Reshaping a nanobody against a DUF4397 protein

The nanobody covers a surface of strands and loops on a DUF4397 domain-containing protein from Alphaproteobacteria. The strands present aromatic side chains, while the loops supply prolines and mostly small residues.

Target sequence: MTTLLPRDDDNTPNQPLRLKAGKAQSLSVTATSARNTTAFAADTRVIAVYATGPSFIRSGDSTVEAAATDHYLPGGTYLYLSLGQGKAGRDTHLAAIRVSADVTLYISEMA

Starting nanobody: QVQLQESGGGLVQPGGSLRLSCAASGTSLSEYGAGWYRQAPGKERELVASIDSDGRTAYAESVEGRFTISRDNVKNTLYLQMNSLKPEDTAMYYCRDYSYQSWGQGTQVTVSS

The two are predicted to dock like this:
Amino acid sequence: MTTLLPRDDDNTPNQPLRLKAGKAQSLSVTATSARNTTAFAADTRVIAVYATGPSFIRSGDSTVEAAATDHYLPGGTYLYLSLGQGKAGRDTHLAAIRVSADVTLYISEMA
Amino acid sequence: QVQLQESGGGLVQPGGSLRLSCAASGTSLSEYGAGWYRQAPGKERELVASIDSDGRTAYAESVEGRFTISRDNVKNTLYLQMNSLKPEDTAMYYCRDYSYQSWGQGTQVTVSS
Repeated sequence: MTTLLPRDDDNTPNQPLRLKAGKAQSLSVTATSARNTTAFAADTRVIAVYATGPSFIRSGDSTVEAAATDHYLPGGTYLYLSLGQGKAGRDTHLAAIRVSADVTLYISEMA
Repeated sequence: QVQLQESGGGLVQPGGSLRLSCAASGTSLSEYGAGWYRQAPGKERELVASIDSDGRTAYAESVEGRFTISRDNVKNTLYLQMNSLKPEDTAMYYCRDYSYQSWGQGTQVTVSS
């Protein structure tokens, strides 16, 4: 028995997320907020995030800064984040700051 | 229900010491770690000290050398030893649990002559 993909309102199969070629990057997460230098591609709606240890993260525009009051990301777990869309604006950057020890945070843009 | 109860705040003269406690229930402060934060009037809440699940600590530059975060895993309690207190340390101090990202109600620390 082959499992069918779920379908949207137009009876079109929902596509599984795919990695975008050339759209992997890493952040050095320290006591100072760091973010991706280049905005996520205009057609990217979802990113995958993985950190080697805990960090605080925030998404936003090209000026976003993470603070220790932001969202906690446990290390060793993939997190898939929507960048949002519509009139409220799409997030183009992800910022991170360490919890206690410096870590590396990996971002993959998805399609 | 996650509950975090801070205590140990009060009025102290410059150069004095206080020890803050945060007793936790409904969560484990050791599983993902915890931190102490503070908020002075008109200012944003800021991290003071954090301790992760492995016991590694970090401190805000303004308090390093004067404050010590520690955790008692048996009592599920987070501590902040505050020495050499300065008027600039006056703030409401909050405990934050990283497992459920919960905040306590805070304990006031006032450093004044």

Numbering is sequential along each chain, with no antibody scheme. The target site comprises strand residues F56, H71 and Y72 and loop residues P54, A68, T69, D70, P74, V99 and S100. All structures and outcomes here are computed, and none is confirmed by experiment. Every substitution is made in the binder's current lead, initially the starting nanobody.

Problem 1. In CDR1, Y32 touches target Y72 and P74, and its backbone hydrogen-bonds to Y72. In CDR2, S50 hydrogen-bonds to target S100 and the V99 backbone. Suppose Y32M and S50D were present. Would predicted binding be poorer?

Solution. Yes, poorer. No reliable pose emerges. Burying a charge beside target V99 may be costly, but the two effects cannot be separated.

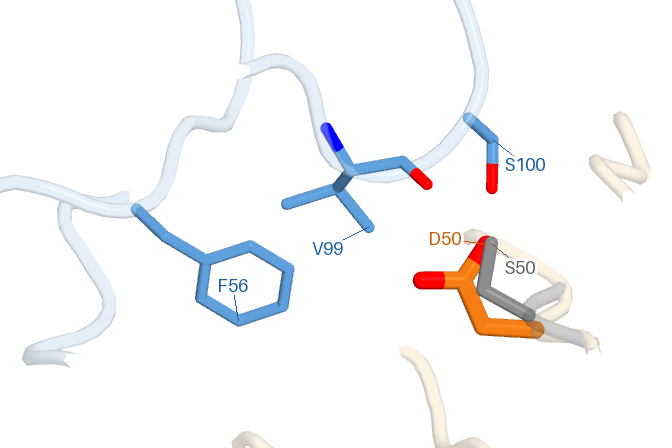
S50D overlaid on the earlier pose near target F56, V99 and S100, with the old side chain gray, the new orange and target residues blue. In every panel, a dashed line is a polar contact in that particular model; a bond that most other predictions lack is treated as absent in the text.

Problem 2. Y32 lies against target Y72 and P74, and CDR3's Y98 against target F56, Y72 and V99. Is Y32F with Y98H a gain in predicted affinity?

Solution. No, modelled affinity falls. The pose is uncertain. Phenylalanine drops a hydroxyl and histidine offers a smaller, more polar ring, and either could matter.

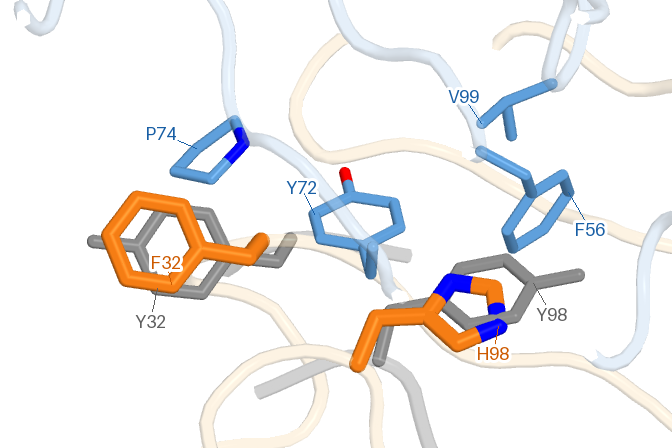
Y32F and Y98H with target F56, Y72, P74 and V99.

Problem 3. CDR3's Q101 touches target Y72 and hydrogen-bonds to its backbone. Is it true that Q101N would leave predicted binding unaffected?

Solution. Yes, essentially, and the current lead stays. The shorter amide seems tolerated, though its contacts cannot be placed reliably.

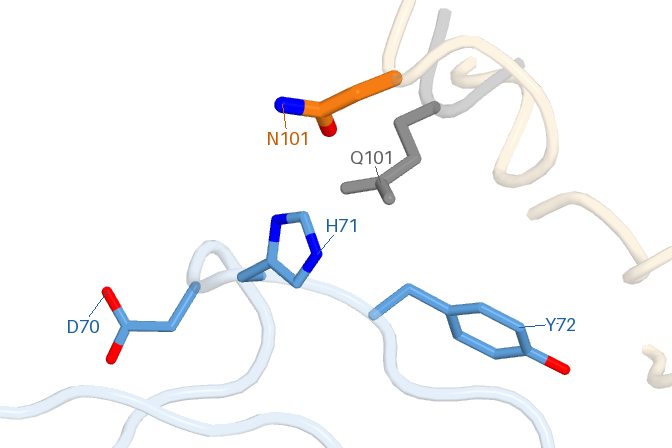
Q101N with target D70, H71 and Y72.

Problem 4. CDR2's A58 rests against target S100. Rate A58Y as a modification to binding.

Solution. Beneficial, the prediction says, and this design becomes the current lead. Y58 still touches target S100. Framework L47 gains target F56 and Q101 gains target H71, while S50 loses its hydrogen bonds and Y32 its packing against target Y72. The larger ring probably helps the binder settle into a better fit.

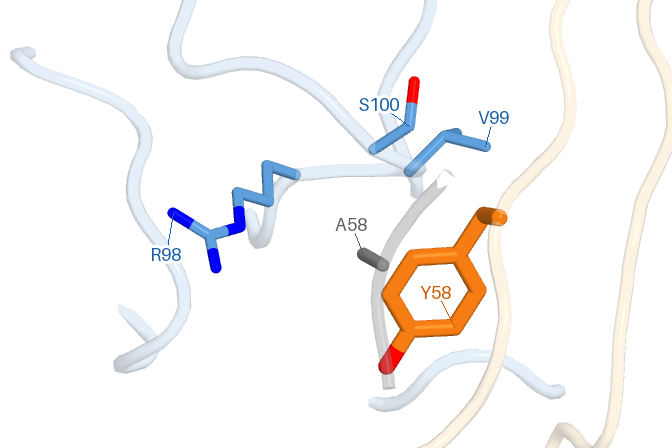
A58Y with target R98, V99 and S100.

Problem 5. Y32 retains target P74 and its backbone bond to target Y72, while S50 only grazes target V99. Suppose Y32W and S50V were present. Would predicted binding be poorer?

Solution. No, better, and both are carried forward. W32 keeps target P74 but loses the hydrogen bond, and V50 sits against target V99. Valine plausibly suits this nonpolar neighbor, although either substitution could supply the gain.

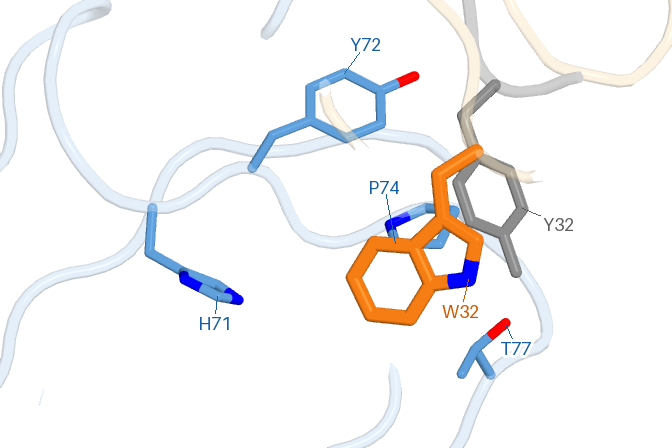
Y32W with target H71, Y72, P74 and T77.

Problem 6. CDR2's T57 makes no lasting contact with the target. Is T57S predicted to be a gain-of-affinity substitution?

Solution. No, computed affinity is about unchanged, and the current lead stays. S57 does not engage the target either, which probably explains why the methyl group is dispensable.

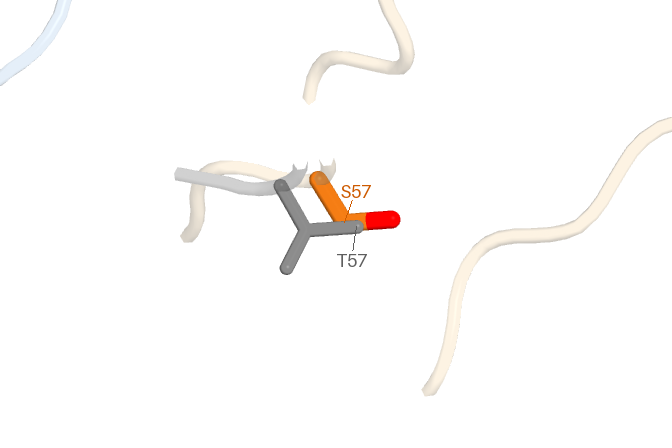
T57S, with no target residue near enough to draw.

Problem 7. W32 leans on target P74, and T57 has no regular partner. Is it true that W32I with T57S would leave predicted binding unaffected?

Solution. No, modelled binding rises, making this the current lead. I32 touches target Y72 and P74, while S57 stays unengaged. V50 gains packing with target Y72, and R96 with target T69. Y58 leaves target S100 and lies against P54 and V99. L47 loses target A68, and Q101 loses its hydrogen bond. Since T57S alone is neutral, the likely cause is isoleucine, which may fit more closely than bulky tryptophan.

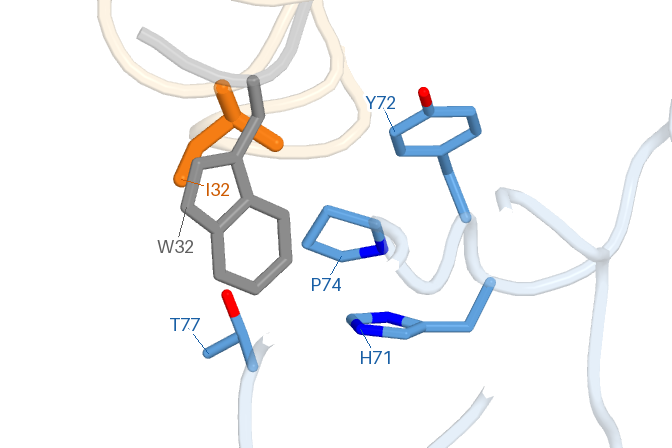
W32I with target H71, Y72, P74 and T77.

Problem 8. Y58 covers target P54 and V99. Rate Y58R as a modification to binding.

Solution. Very harmful, by prediction. No dependable pose is available, but a flexible, charged chain is probably a poor replacement for a ring on these nonpolar residues.

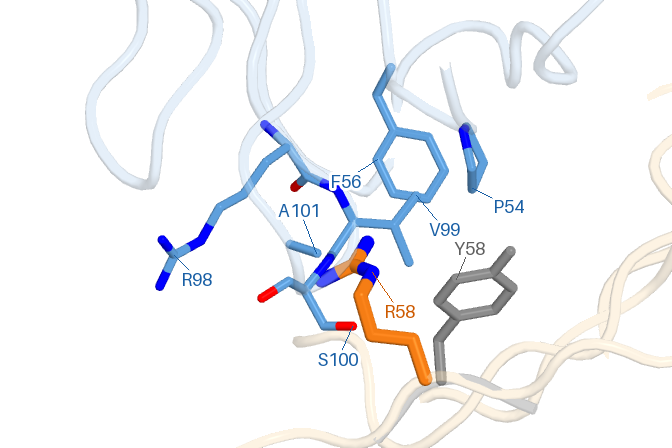
Y58R overlaid on the earlier pose near target P54, F56, R98 and V99.

Problem 9. V50 touches target Y72 and V99. CDR3's R96 hydrogen-bonds to the backbone of target A68, T69 and D70. Suppose V50S and R96H were present. Would predicted binding be poorer?

Solution. Yes, far poorer. S50 merely brushes target V99 and H96 has no stable contact, although Y58 regains target S100. Histidine is probably too short to reach the loop and serine too small to pack well, but their shares of the loss are unknown.

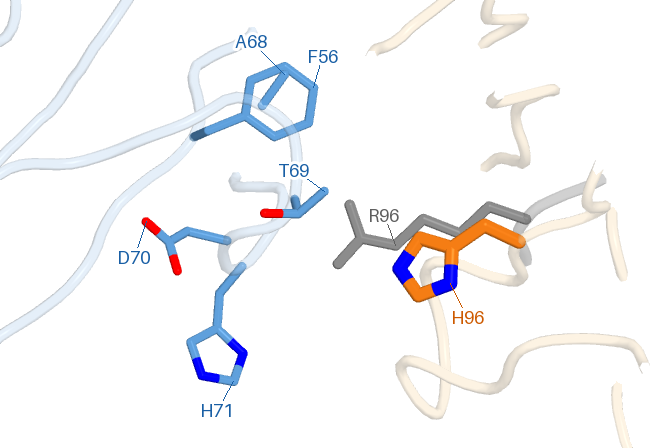
R96H with target A68, T69 and D70.

Problem 10. S57 has no consistent contact, and Y58 meets target P54 and V99. Is S57T with Y58A a gain in predicted affinity?

Solution. No, the pair reduces modelled affinity. A58 touches target S100 instead. L47 trades target F56 for A68, V50 loses target Y72, and R96 loses its bond to target T69, while Q101 regains its bond to target Y72. The missing ring is the likelier cause, given the earlier neutral exchange at position 57.

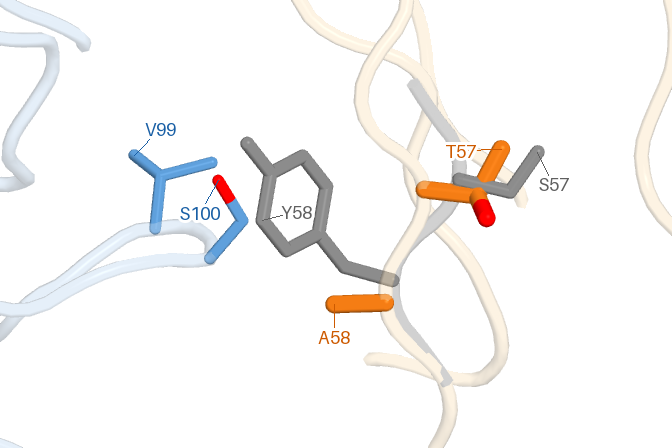
Y58A and S57T near target V99 and S100, with the old binder overlaid on the new pose.

Problem 11. CDR1's A34 has no persistent target contact, while Y58 rests on target P54 and V99. Is it true that A34S with Y58A would leave predicted binding unaffected?

Solution. No, computed binding drops. S34 finds no partner and A58 touches target S100. Again L47 loses target F56 and V50 loses target Y72, which suggests that the shared Y58A is responsible.

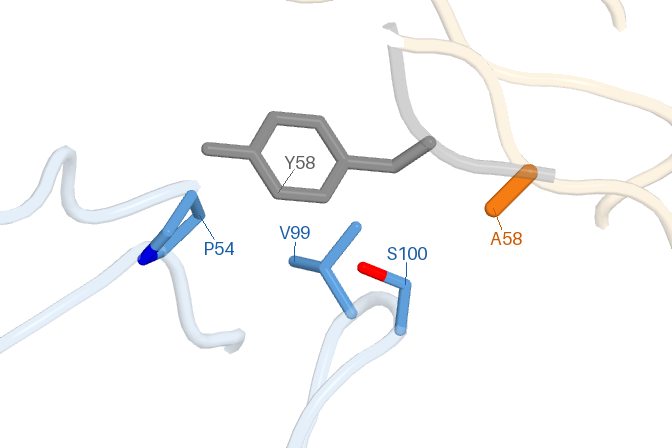
Y58A with target P54, V99 and S100.

Problem 12. V50 nestles against target Y72 and V99. Rate V50M as a modification to binding.

Solution. Harmful, according to the prediction. M50 touches the same residues, so the contacts do not explain the loss. Compact valine may simply fit better than long, flexible methionine.

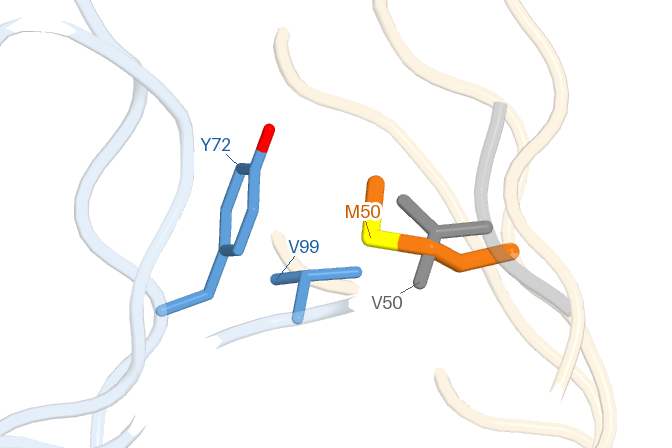
V50M with target Y72 and V99.

Problem 13. Y58 contacts target P54 and V99, and Y98 contacts target F56 and Y72. Suppose Y58L and Y98L were present. Would predicted binding be poorer?

Solution. Yes, much poorer, and the binder cannot be placed with confidence. Leucine is nonpolar but lacks a broad, flat face, so ring shape may matter at one or both positions.

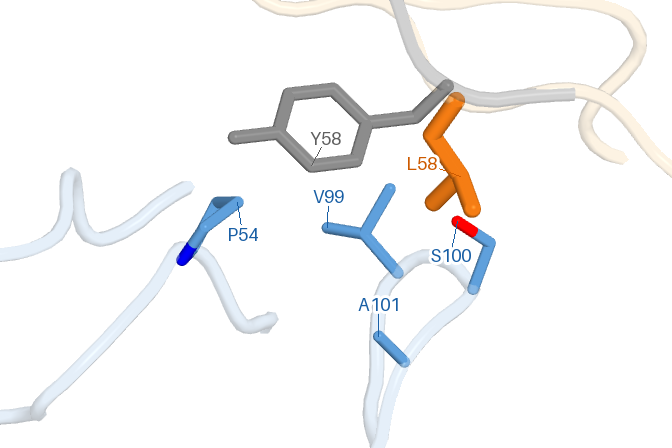
Y58L overlaid on the earlier pose near target P54, V99, S100 and A101.

Problem 14. The Y58 side chain lies on target P54 and V99. Is Y58S predicted to be a gain-of-affinity substitution?

Solution. No, it sharply reduces modelled affinity. S58 touches target S100, while L47 loses target F56, V50 loses target Y72, and R96 loses its bond to target T69. A small residue here appears to unsettle the wider interface.

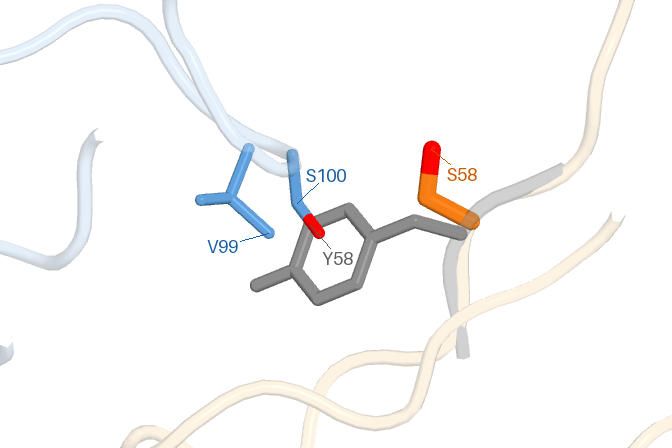
Y58S near target V99 and S100, with the old binder overlaid on the new pose.

Problem 15. With Y58 against target P54 and V99, is it true that Y58A alone would leave predicted binding unaffected?

Solution. No, computed binding drops steeply. A58 touches target S100, and the losses seen with serine recur. New hydrogen bonds, from the I32 backbone to target Y72 and from D52 to target S100, apparently cannot compensate. This isolates the cost of removing the ring, though the contacts do not clearly explain why the paired Y58A designs suffer less.

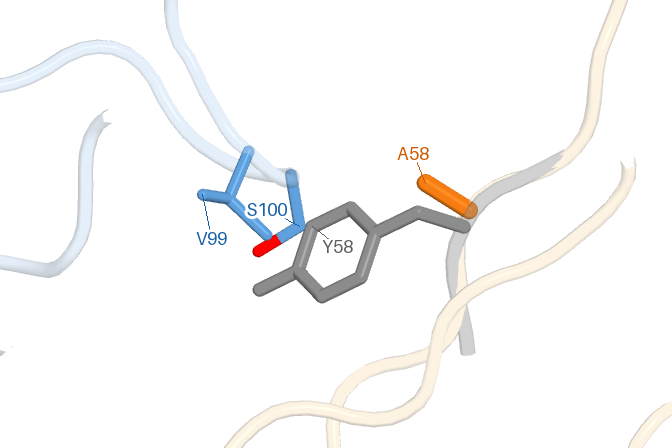
Y58A near target V99 and S100, with the old binder overlaid on the new pose.

Problem 16. R96 presses against target T69 and bonds to the backbone of target A68, T69 and D70. Rate R96K as a modification to binding.

Solution. Neutral, by prediction, so the current lead keeps arginine. K96 bonds only to the target T69 backbone, and I32 loses target P74. A long, positive hydrogen-bond donor that reaches the loop may be enough.

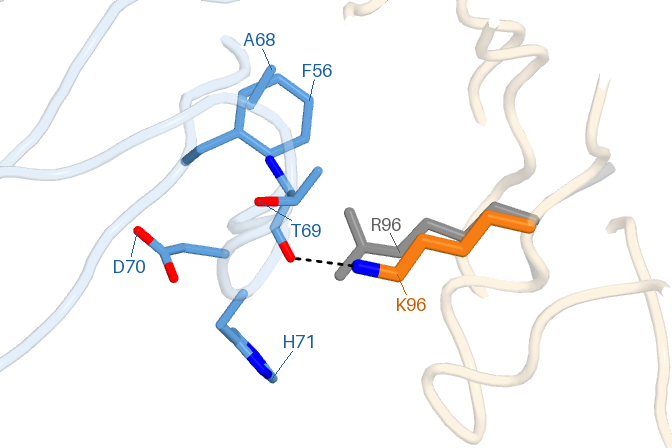
R96K with target A68, T69 and D70.

The best design overall comes from Problem 7 and carries Y32I, S50V, T57S and A58Y. It is predicted to bind far better than the start, with moderate confidence in its modelled interface.

Final nanobody: QVQLQESGGGLVQPGGSLRLSCAASGTSLSEIGAGWYRQAPGKERELVAVIDSDGRSYYAESVEGRFTISRDNVKNTLYLQMNSLKPEDTAMYYCRDYSYQSWGQGTQVTVSS

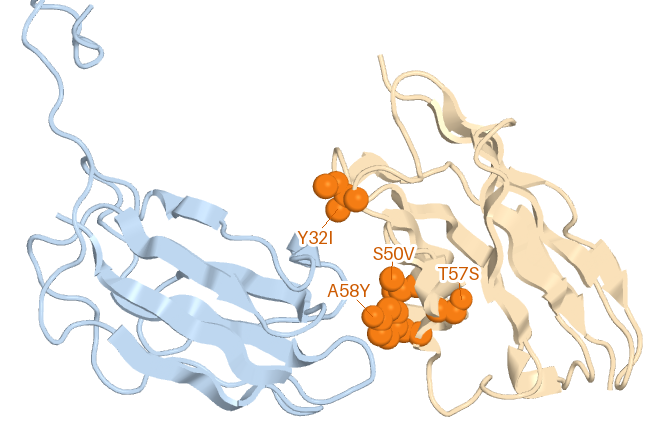
The final complex, with the target pale blue, the binder pale orange and side chains that differ from the start as orange spheres.

Against this target, the predictions favor tyrosine at binder position 58, over target P54 and V99. They also favor compact, branched nonpolar residues beside target Y72: isoleucine at 32 and valine at 50. Position 96 accepts arginine or lysine, reaching the target loop around T69, which framework Y37 and W103 also contact. Y98, against target F56 and Y72, seems worth keeping, though it is never changed alone. The predictions disfavor small residues or arginine at 58 and methionine at 50. Paired substitutions also cast suspicion on aspartate or serine at 50, histidine at 96 or 98, and leucine at 58 or 98.